# Tuning a nanobody against an MmcQ/YjbR family protein

The target was an MmcQ/YjbR family DNA-binding protein from Microbacterium, possibly a single domain of it: MAAIEDVRALGTELERSYPVRVRGRLKFRVGQLVYVAFSLDESVMGFAFPKEEREALVGGDPRKFQMPSTSDLRFNWVHAELAALEPAEARELVVDAWRMVVPNKLARAYDLAHPGGPG

The starting binder was this nanobody: EVQLVESGGGLVQPGGSLRLSCTASGMPVTIYKQGWYRQAPGNQRELAATIYITRTITYADSVKGRFTISRDKNTVYLQMNSLKPEDTAVYYCHLRIYRLRGPFANYWGQGTQVTVSS

Co-folded model of the target and the binder:
Amino acid sequence: MAAIEDVRALGTELERSYPVRVRGRLKFRVGQLVYVAFSLDESVMGFAFPKEEREALVGGDPRKFQMPSTSDLRFNWVHAELAALEPAEARELVVDAWRMVVPNKLARAYDLAHPGGPG
Amino acid sequence: EVQLVESGGGLVQPGGSLRLSCTASGMPVTIYKQGWYRQAPGNQRELAATIYITRTITYADSVKGRFTISRDKNTVYLQMNSLKPEDTAVYYCHLRIYRLRGPFANYWGQGTQVTVSS
């Protein structure tokens, strides 16, 4: 089961990423782009995800993934229940969201330094 | 159950081209990452190219500029141009999917031999 502590360090460690708090809610940003945001009770992680794929993701596992609020439907955004994730899974979702908000050069450099090979 | 069918390998002269394909069949799934890995004799399996659901593409430095990965729904392609003897390897298709329940799952093809020799 994942908790915010399993992903907190990534908000600082990923290149160009920095954490902020907005009205008590932790968020990870690159520049002005929020790519991860947590609910106030830290049980839900919102993260950048292609909106064209999100209904399939949520429909496949609605206990794990949920559609965002109506006001966020226009964005590339989806929610996950952290307790329904494994820690490694939560970390992968954060890195994926970060890939969406950095230049391809940086995402590529990360992937080559952290090969997810057959392993 | 997801099944992967790879094709397109073979023997080619240096400077030649091959196009690999890998089609996923079975249950409808959300595919997070598709890619190609390769393993030459005596070496560990290494990344050649990946494409993510976010459309981010990563190439190994050794193939960049010569190989092109693309996808069409459940099929991923690797266009290999300007082939060199050092590209000789077994090429494995890889899928990483979001599972209905539990963690993400990884699927591997059986491998297809690519041989580049004069």

Residues are numbered sequentially along each chain. No experiments were involved: all structures and binding effects are computational predictions.

The target's site combined acidic helix residues (E53, E89, E92, D96, D111), basic ones (R99, R108) and nonpolar ones (A56, L57, L93, M100) with neighboring loops and the C-terminal tail. The nanobody approached it with all three CDRs and part of its framework. Every substitution below is in the binder, and each design was compared with the best so far, called the working design.

## CDR1 and the surface around target L57

T30E was predicted to weaken binding. In CDR1, T30 had only grazed target A56 and L57, and the new design could not be placed reliably. A carboxylate is probably a poor neighbor for these nonpolar side chains.

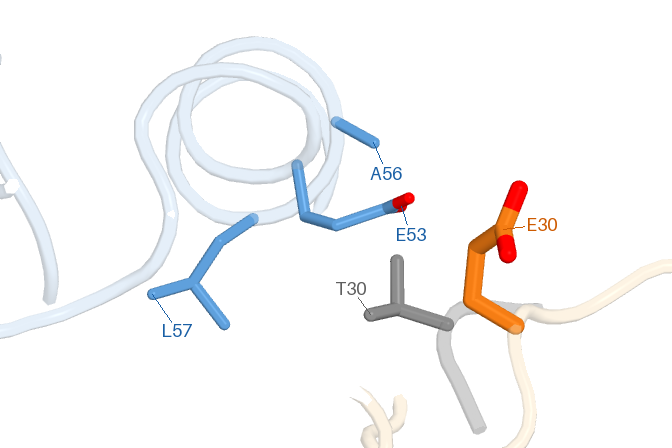
T30E near target E53, A56 and L57, with the old side chain gray, the new one orange and target residues blue. Only one of the repeated predictions is pictured each time, with dashes for its possible hydrogen bonds; the description keeps to bonds found in a majority of the models.

T30Y, Y32E and R101Y together ranked lower, with no dependable pose. Binder Y32 had rested on target D96 and hydrogen-bonded to target R99, so glutamate there may have met repulsion from D96. Removing the CDR3 charge near target R63 was not enough to rescue the combination.

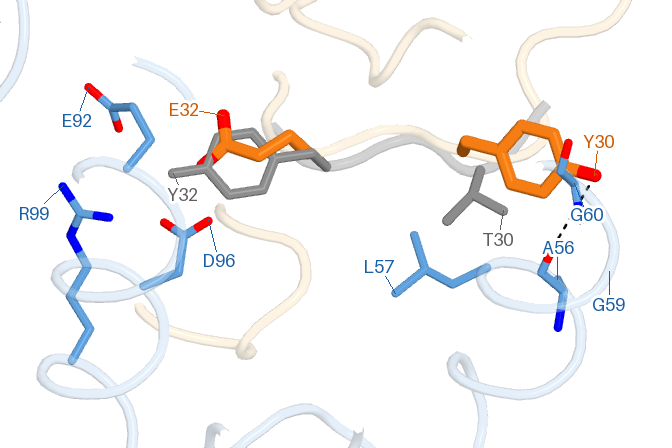
Y32E and T30Y with target A56, L57, E92, D96 and R99.

The predicted effect of I53N, Y59H and Y98R was negative, and the binding mode became uncertain. Binder I53 had lain against target F49 and E53, and binder Y98 against target L57, while Y59 was peripheral. Lost nonpolar contact is plausible, but no single substitution can be blamed.

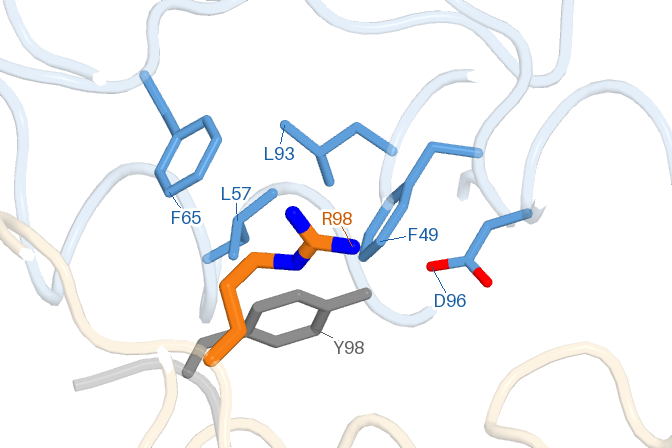
Y98R, overlaid on the earlier pose, with target F49, L57, F65 and L93.

## CDR2, CDR3 and the central helices

Y52E gave a predicted loss. This CDR2 tyrosine had packed against and hydrogen-bonded to target R99 and D111. Glutamate left no trustworthy pose, perhaps because target D96 and D111 repelled it more than R99 attracted it.

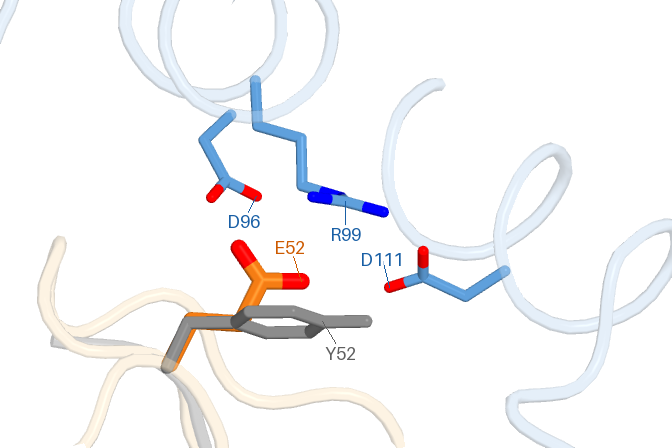
Y52E beside target D96, R99 and D111.

The conservative set I57V, Y98F and L100V also ranked lower. Binder I57 had no stable contact, whereas in CDR3, Y98 met target L57 and L100 met target G60. Each side chain was only trimmed, and with the pose unresolved, the cause was unclear.

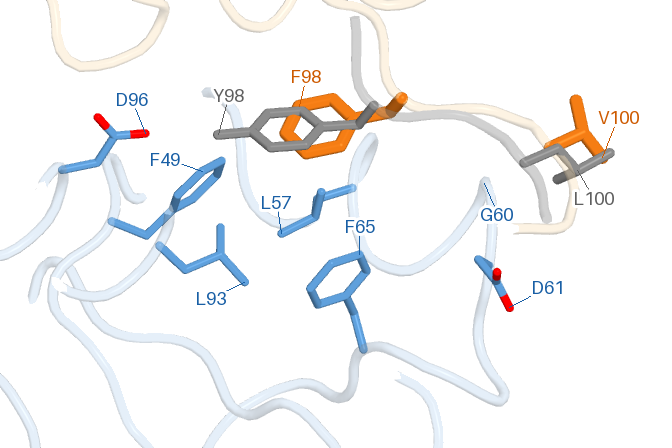
Y98F and L100V near target L57, G60, F65 and L93.

A design with I53Q, L100Y and G102S was predicted to weaken binding and did not dock convincingly. Besides altering the packing at binder positions 53 and 100, it replaced a glycine whose backbone hydrogen-bonded to target K64. Glycine allows conformations that other residues resist, which may have mattered.

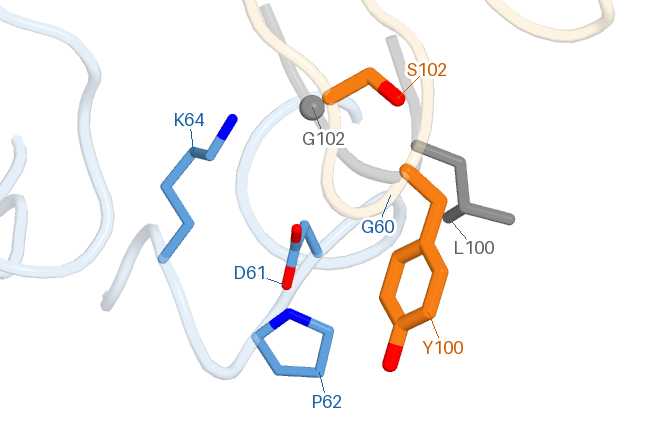
L100Y and G102S by target G60, D61, P62 and K64.

For Y52G, the predicted effect was negative. Glycine removed the entire side chain that had reached target R99 and D111, and no clear pose remained. The position apparently needed to contribute contacts of its own.

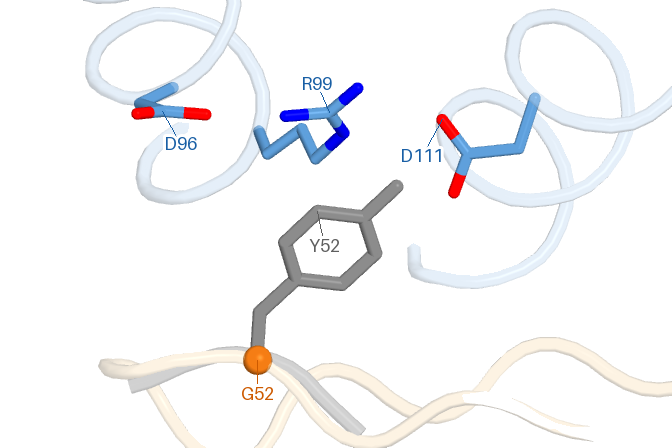
Y52G, overlaid on the earlier pose, with target D96, R99 and D111.

Y52S with G102Q was another predicted loss without a settled pose. Serine kept a hydroxyl but probably lacked the reach for target R99 and D111. Glutamine could also have disturbed the CDR3 backbone at target K64.

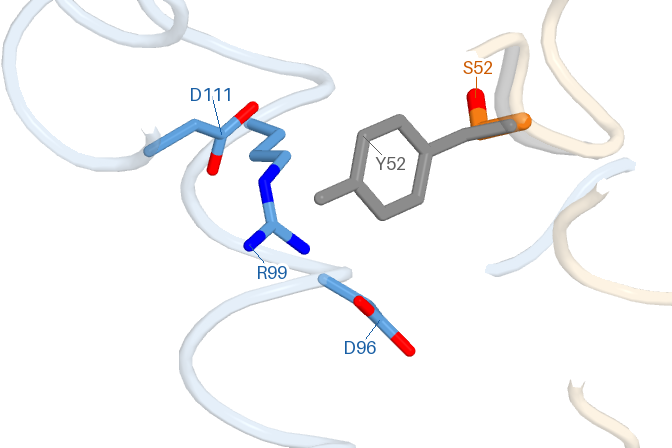
Y52S, overlaid on the earlier pose, near target D96, R99 and D111.

K33N with Y98M ranked lower, and its placement was unreliable. Binder K33 had merely brushed target G116, while methionine replaced the rigid ring at target L57 with a flexible chain. Either the ring or the positive charge may have been missed.

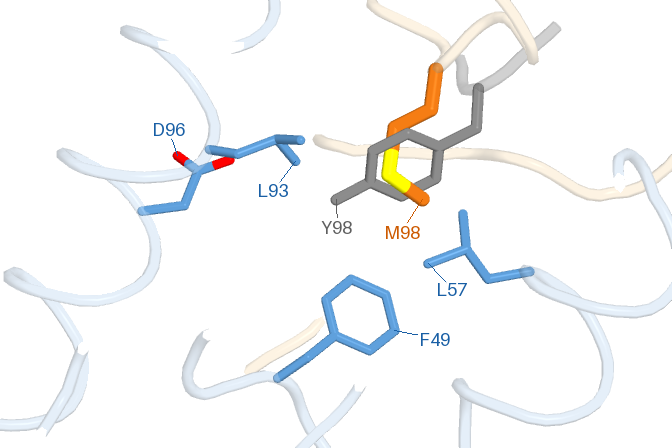
Y98M, overlaid on the earlier pose, with target F49, L57, L93 and D96.

Pairing I53A with F104Y had a negative predicted effect. Alanine offered less surface to target F49 and E53, and tyrosine added a hydroxyl to the CDR3 ring lying on target E89 and E92. No credible pose emerged to distinguish these effects.

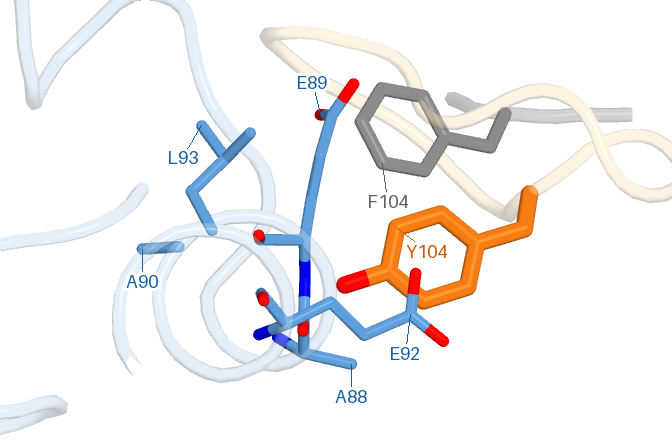
F104Y, overlaid on the earlier pose, beside target E89, E92 and L93.

Y52R was predicted to strengthen binding and became the working design. In place of tyrosine's hydrogen bonds, arginine formed salt bridges with target D96 and D111 while still packing against target R99. Binder Y32 also gained contact with target E92. A long, positive side chain evidently suited these acids well enough to offset the like charge of R99, consistent with the losses for glutamate, glycine and serine.

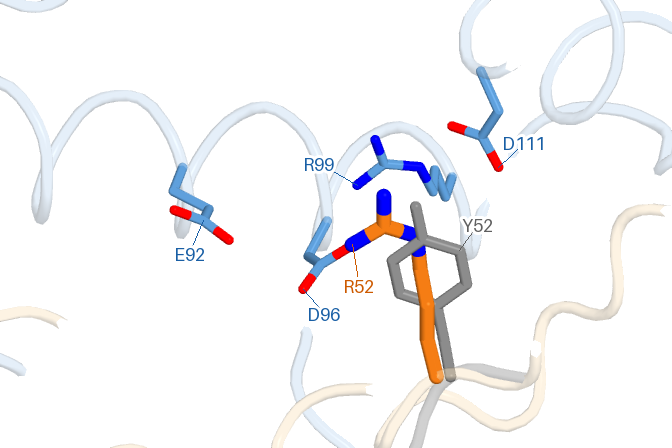
Y52R with target E92, D96, R99 and D111.

On this background, I53N alone caused a large predicted loss and left the pose undetermined. Isoleucine had covered target F49 and E53, and polar asparagine presumably could not replace its contact with the aromatic ring.

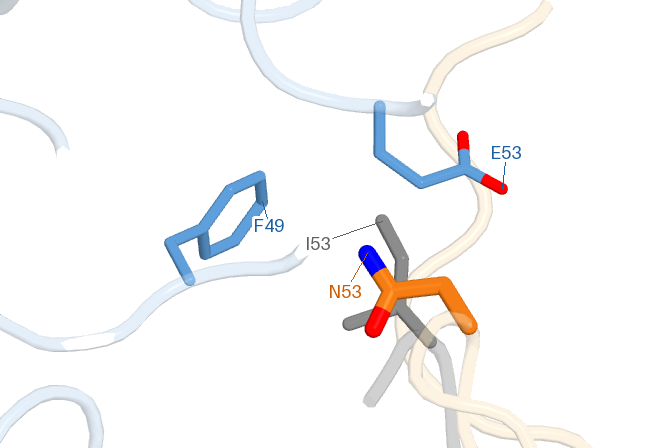
I53N, overlaid on the earlier pose, by target F49 and E53.

T50E with R52N ranked far lower, with no reliable complex. Binder T50 had made no steady contact, but asparagine at 52 could not form the salt bridges to target D96 and D111. The added negative charge may have compounded this.

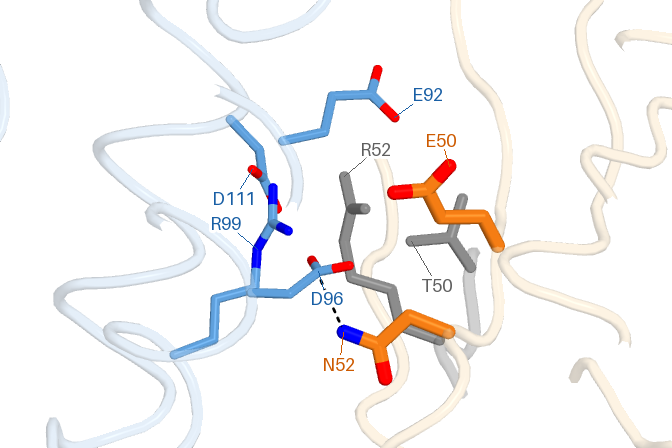
R52N and T50E near target E92, D96, R99 and D111.

R52Q, R55A and P103G were predicted to weaken binding greatly, again without a clear pose. Binder R55 had skimmed target E53, and binder P103 had rested on target E86. Losing the charge at 52 was a likely contributor, though a more flexible CDR3 could share the blame.

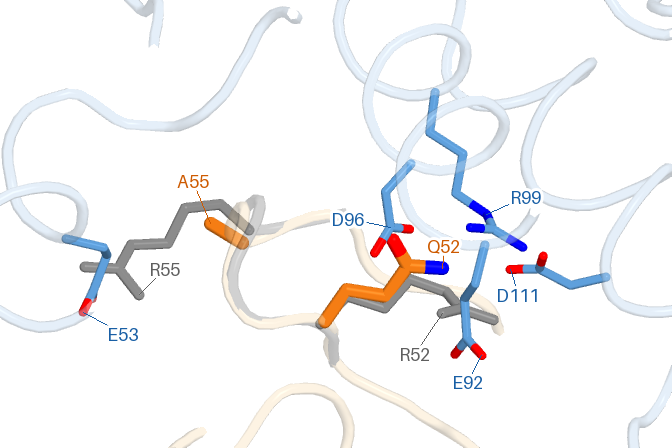
R52Q and R55A, overlaid on the earlier pose, with target E53, D96, R99 and D111.

## The nonpolar patches and their acidic borders

T30V with F104I produced a large predicted gain, and both were carried forward. Where T30 had no steady contact in the working design, valine settled on target A56 and L57. Isoleucine only grazed target E89, whereas phenylalanine had packed on target E89 and E92, and binder R101 gained a backbone hydrogen bond with target G60. Valine may have filled a small nonpolar spot, and the smaller residue at 104 may have let CDR3 adjust, but neither was tested alone.

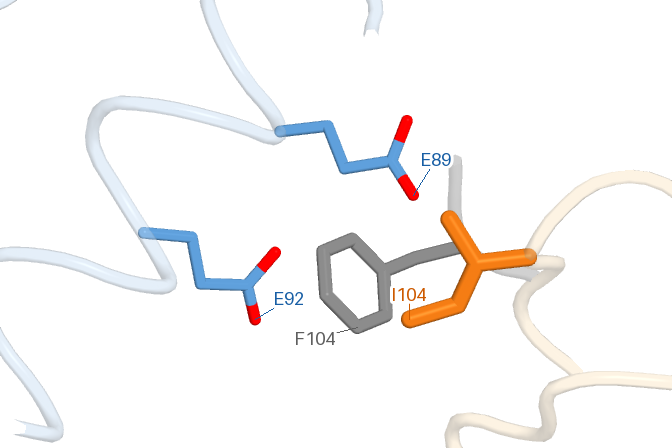
F104I beside target E89 and E92.

The predicted effect of T56D, R96K and I104M was strongly negative, and the pose was lost. Binder T56 had touched target R99, binder R96 had formed a salt bridge with target E92, and I104 had only light contact. Aspartate added charge near an acidic surface and lysine altered the salt-bridging group, so either could have contributed.

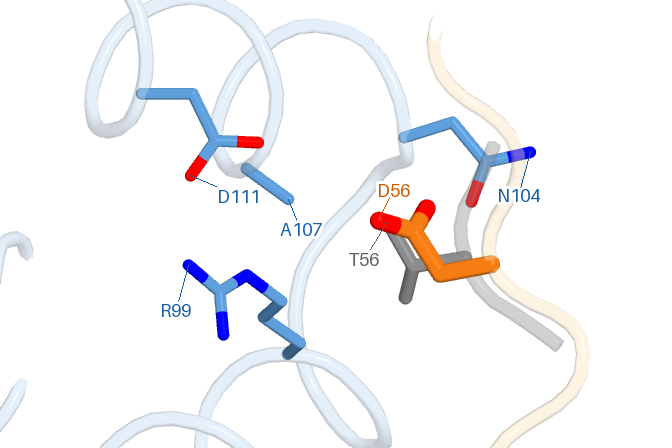
T56D near target R99, N104, A107 and D111.

Y32L, I53N and N106H together ranked higher and formed the next working design. Binder position 32 gave up target E92, L93 and D96 to pack on target F49. Binder N53 no longer covered F49 but hydrogen-bonded to target E53. In CDR3, H106 kept the contact with target P118 and added a hydrogen bond to target E92.

Elsewhere, binder K33 and R52 gained hydrogen bonds to the backbone of target G119, and the binder I57 backbone bonded to target R108, while binder T54, T56 and T58 each lost an interaction. I53N had been costly alone, so leucine may have made it acceptable by taking over at F49, although the background had also changed.

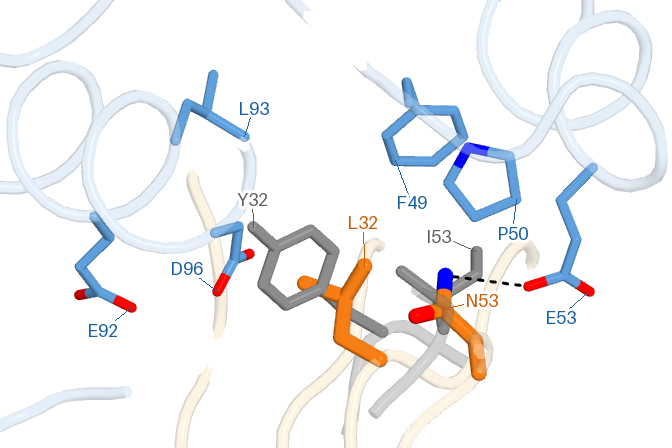
Y32L and I53N with target F49, E53, E92, L93 and D96.

I57N, G102T and P103Y gave a predicted loss. The backbone hydrogen bonds from binder 57 to target R108 and from binder 102 to target K64 survived. Threonine even added packing on target G60, D61 and F65, while position 103 stayed marginal. The contacts did not explain the result.

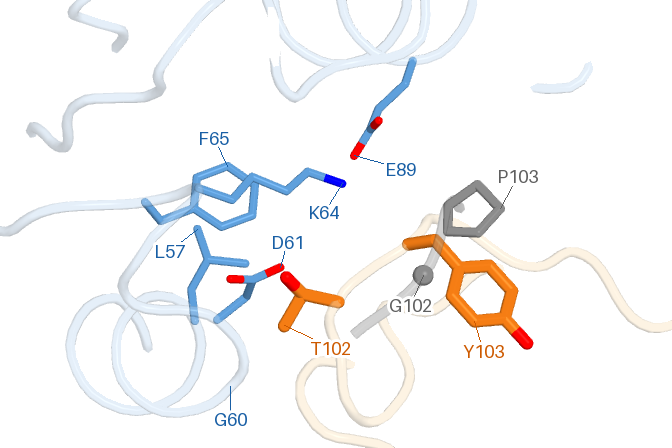
G102T and P103Y, with the old binder overlaid on the new pose, near target G60, D61, K64 and F65.

I104R was predicted to weaken binding sharply. In the working design, I104 now packed against target E89, E92 and L93, but arginine held no stable contact despite the nearby acids. The pose shifted, breaking the hydrogen bonds to target G119 and R108. A new salt bridge from binder R71 to target E53 and a backbone bond from binder L100 to target K64 did not compensate. This position apparently needed compact nonpolar packing more than opposite charge.

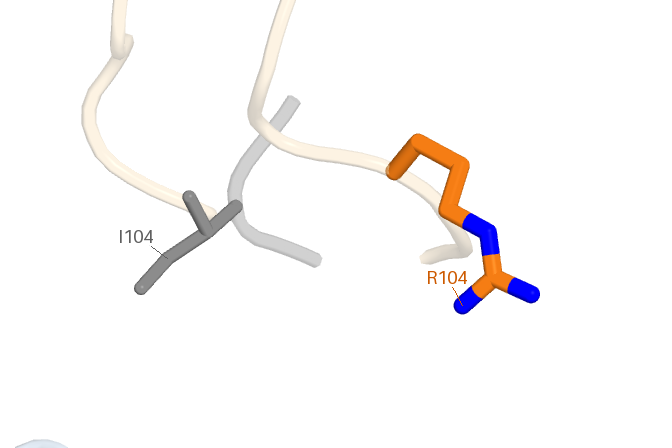
I104R, with the old binder overlaid on the new pose and no target residue close enough to draw.

## The interface as a whole

The best design carried T30V, Y32L, Y52R, I53N, F104I and N106H. It ranked far higher than the start, and its interface was predicted with confidence: EVQLVESGGGLVQPGGSLRLSCTASGMPVVILKQGWYRQAPGNQRELAATIRNTRTITYADSVKGRFTISRDKNTVYLQMNSLKPEDTAVYYCHLRIYRLRGPIAHYWGQGTQVTVSS

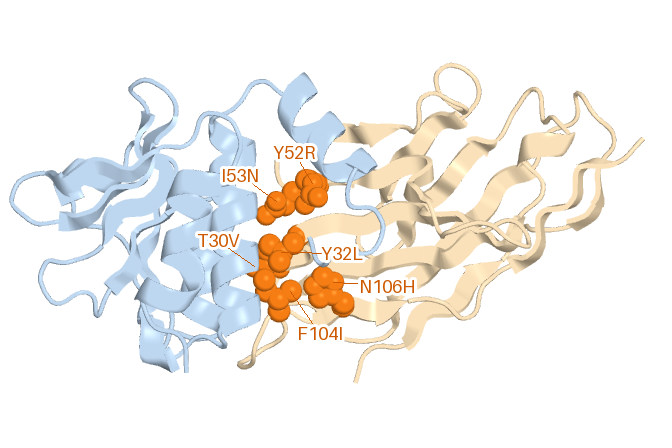
The final complex, with the target pale blue, the binder pale orange and side chains that differ from the start as orange spheres.

The predictions favored a long, positive side chain at binder position 52, bridging target D96 and D111. They also favored compact aliphatic residues at binder 30 for target A56 and L57, at 32 for target F49, and at 104 for target E89, E92 and L93, although these gains came in combinations. Binder N53 and H106 supplied hydrogen bonds to target E53 and E92, with N53 favored only in a design where L32 covered F49.

The retained CDR3 residues completed the modelled interface: R96 paired with target E92 and D96, Y98 lay on target L57, F65 and L93, and L100 to G102 followed the target from G60 to K64. The predictions disfavored acidic or very small residues at binder 52, glutamate at 30, arginine at 104, and a polar residue at 53 with nothing else covering target F49.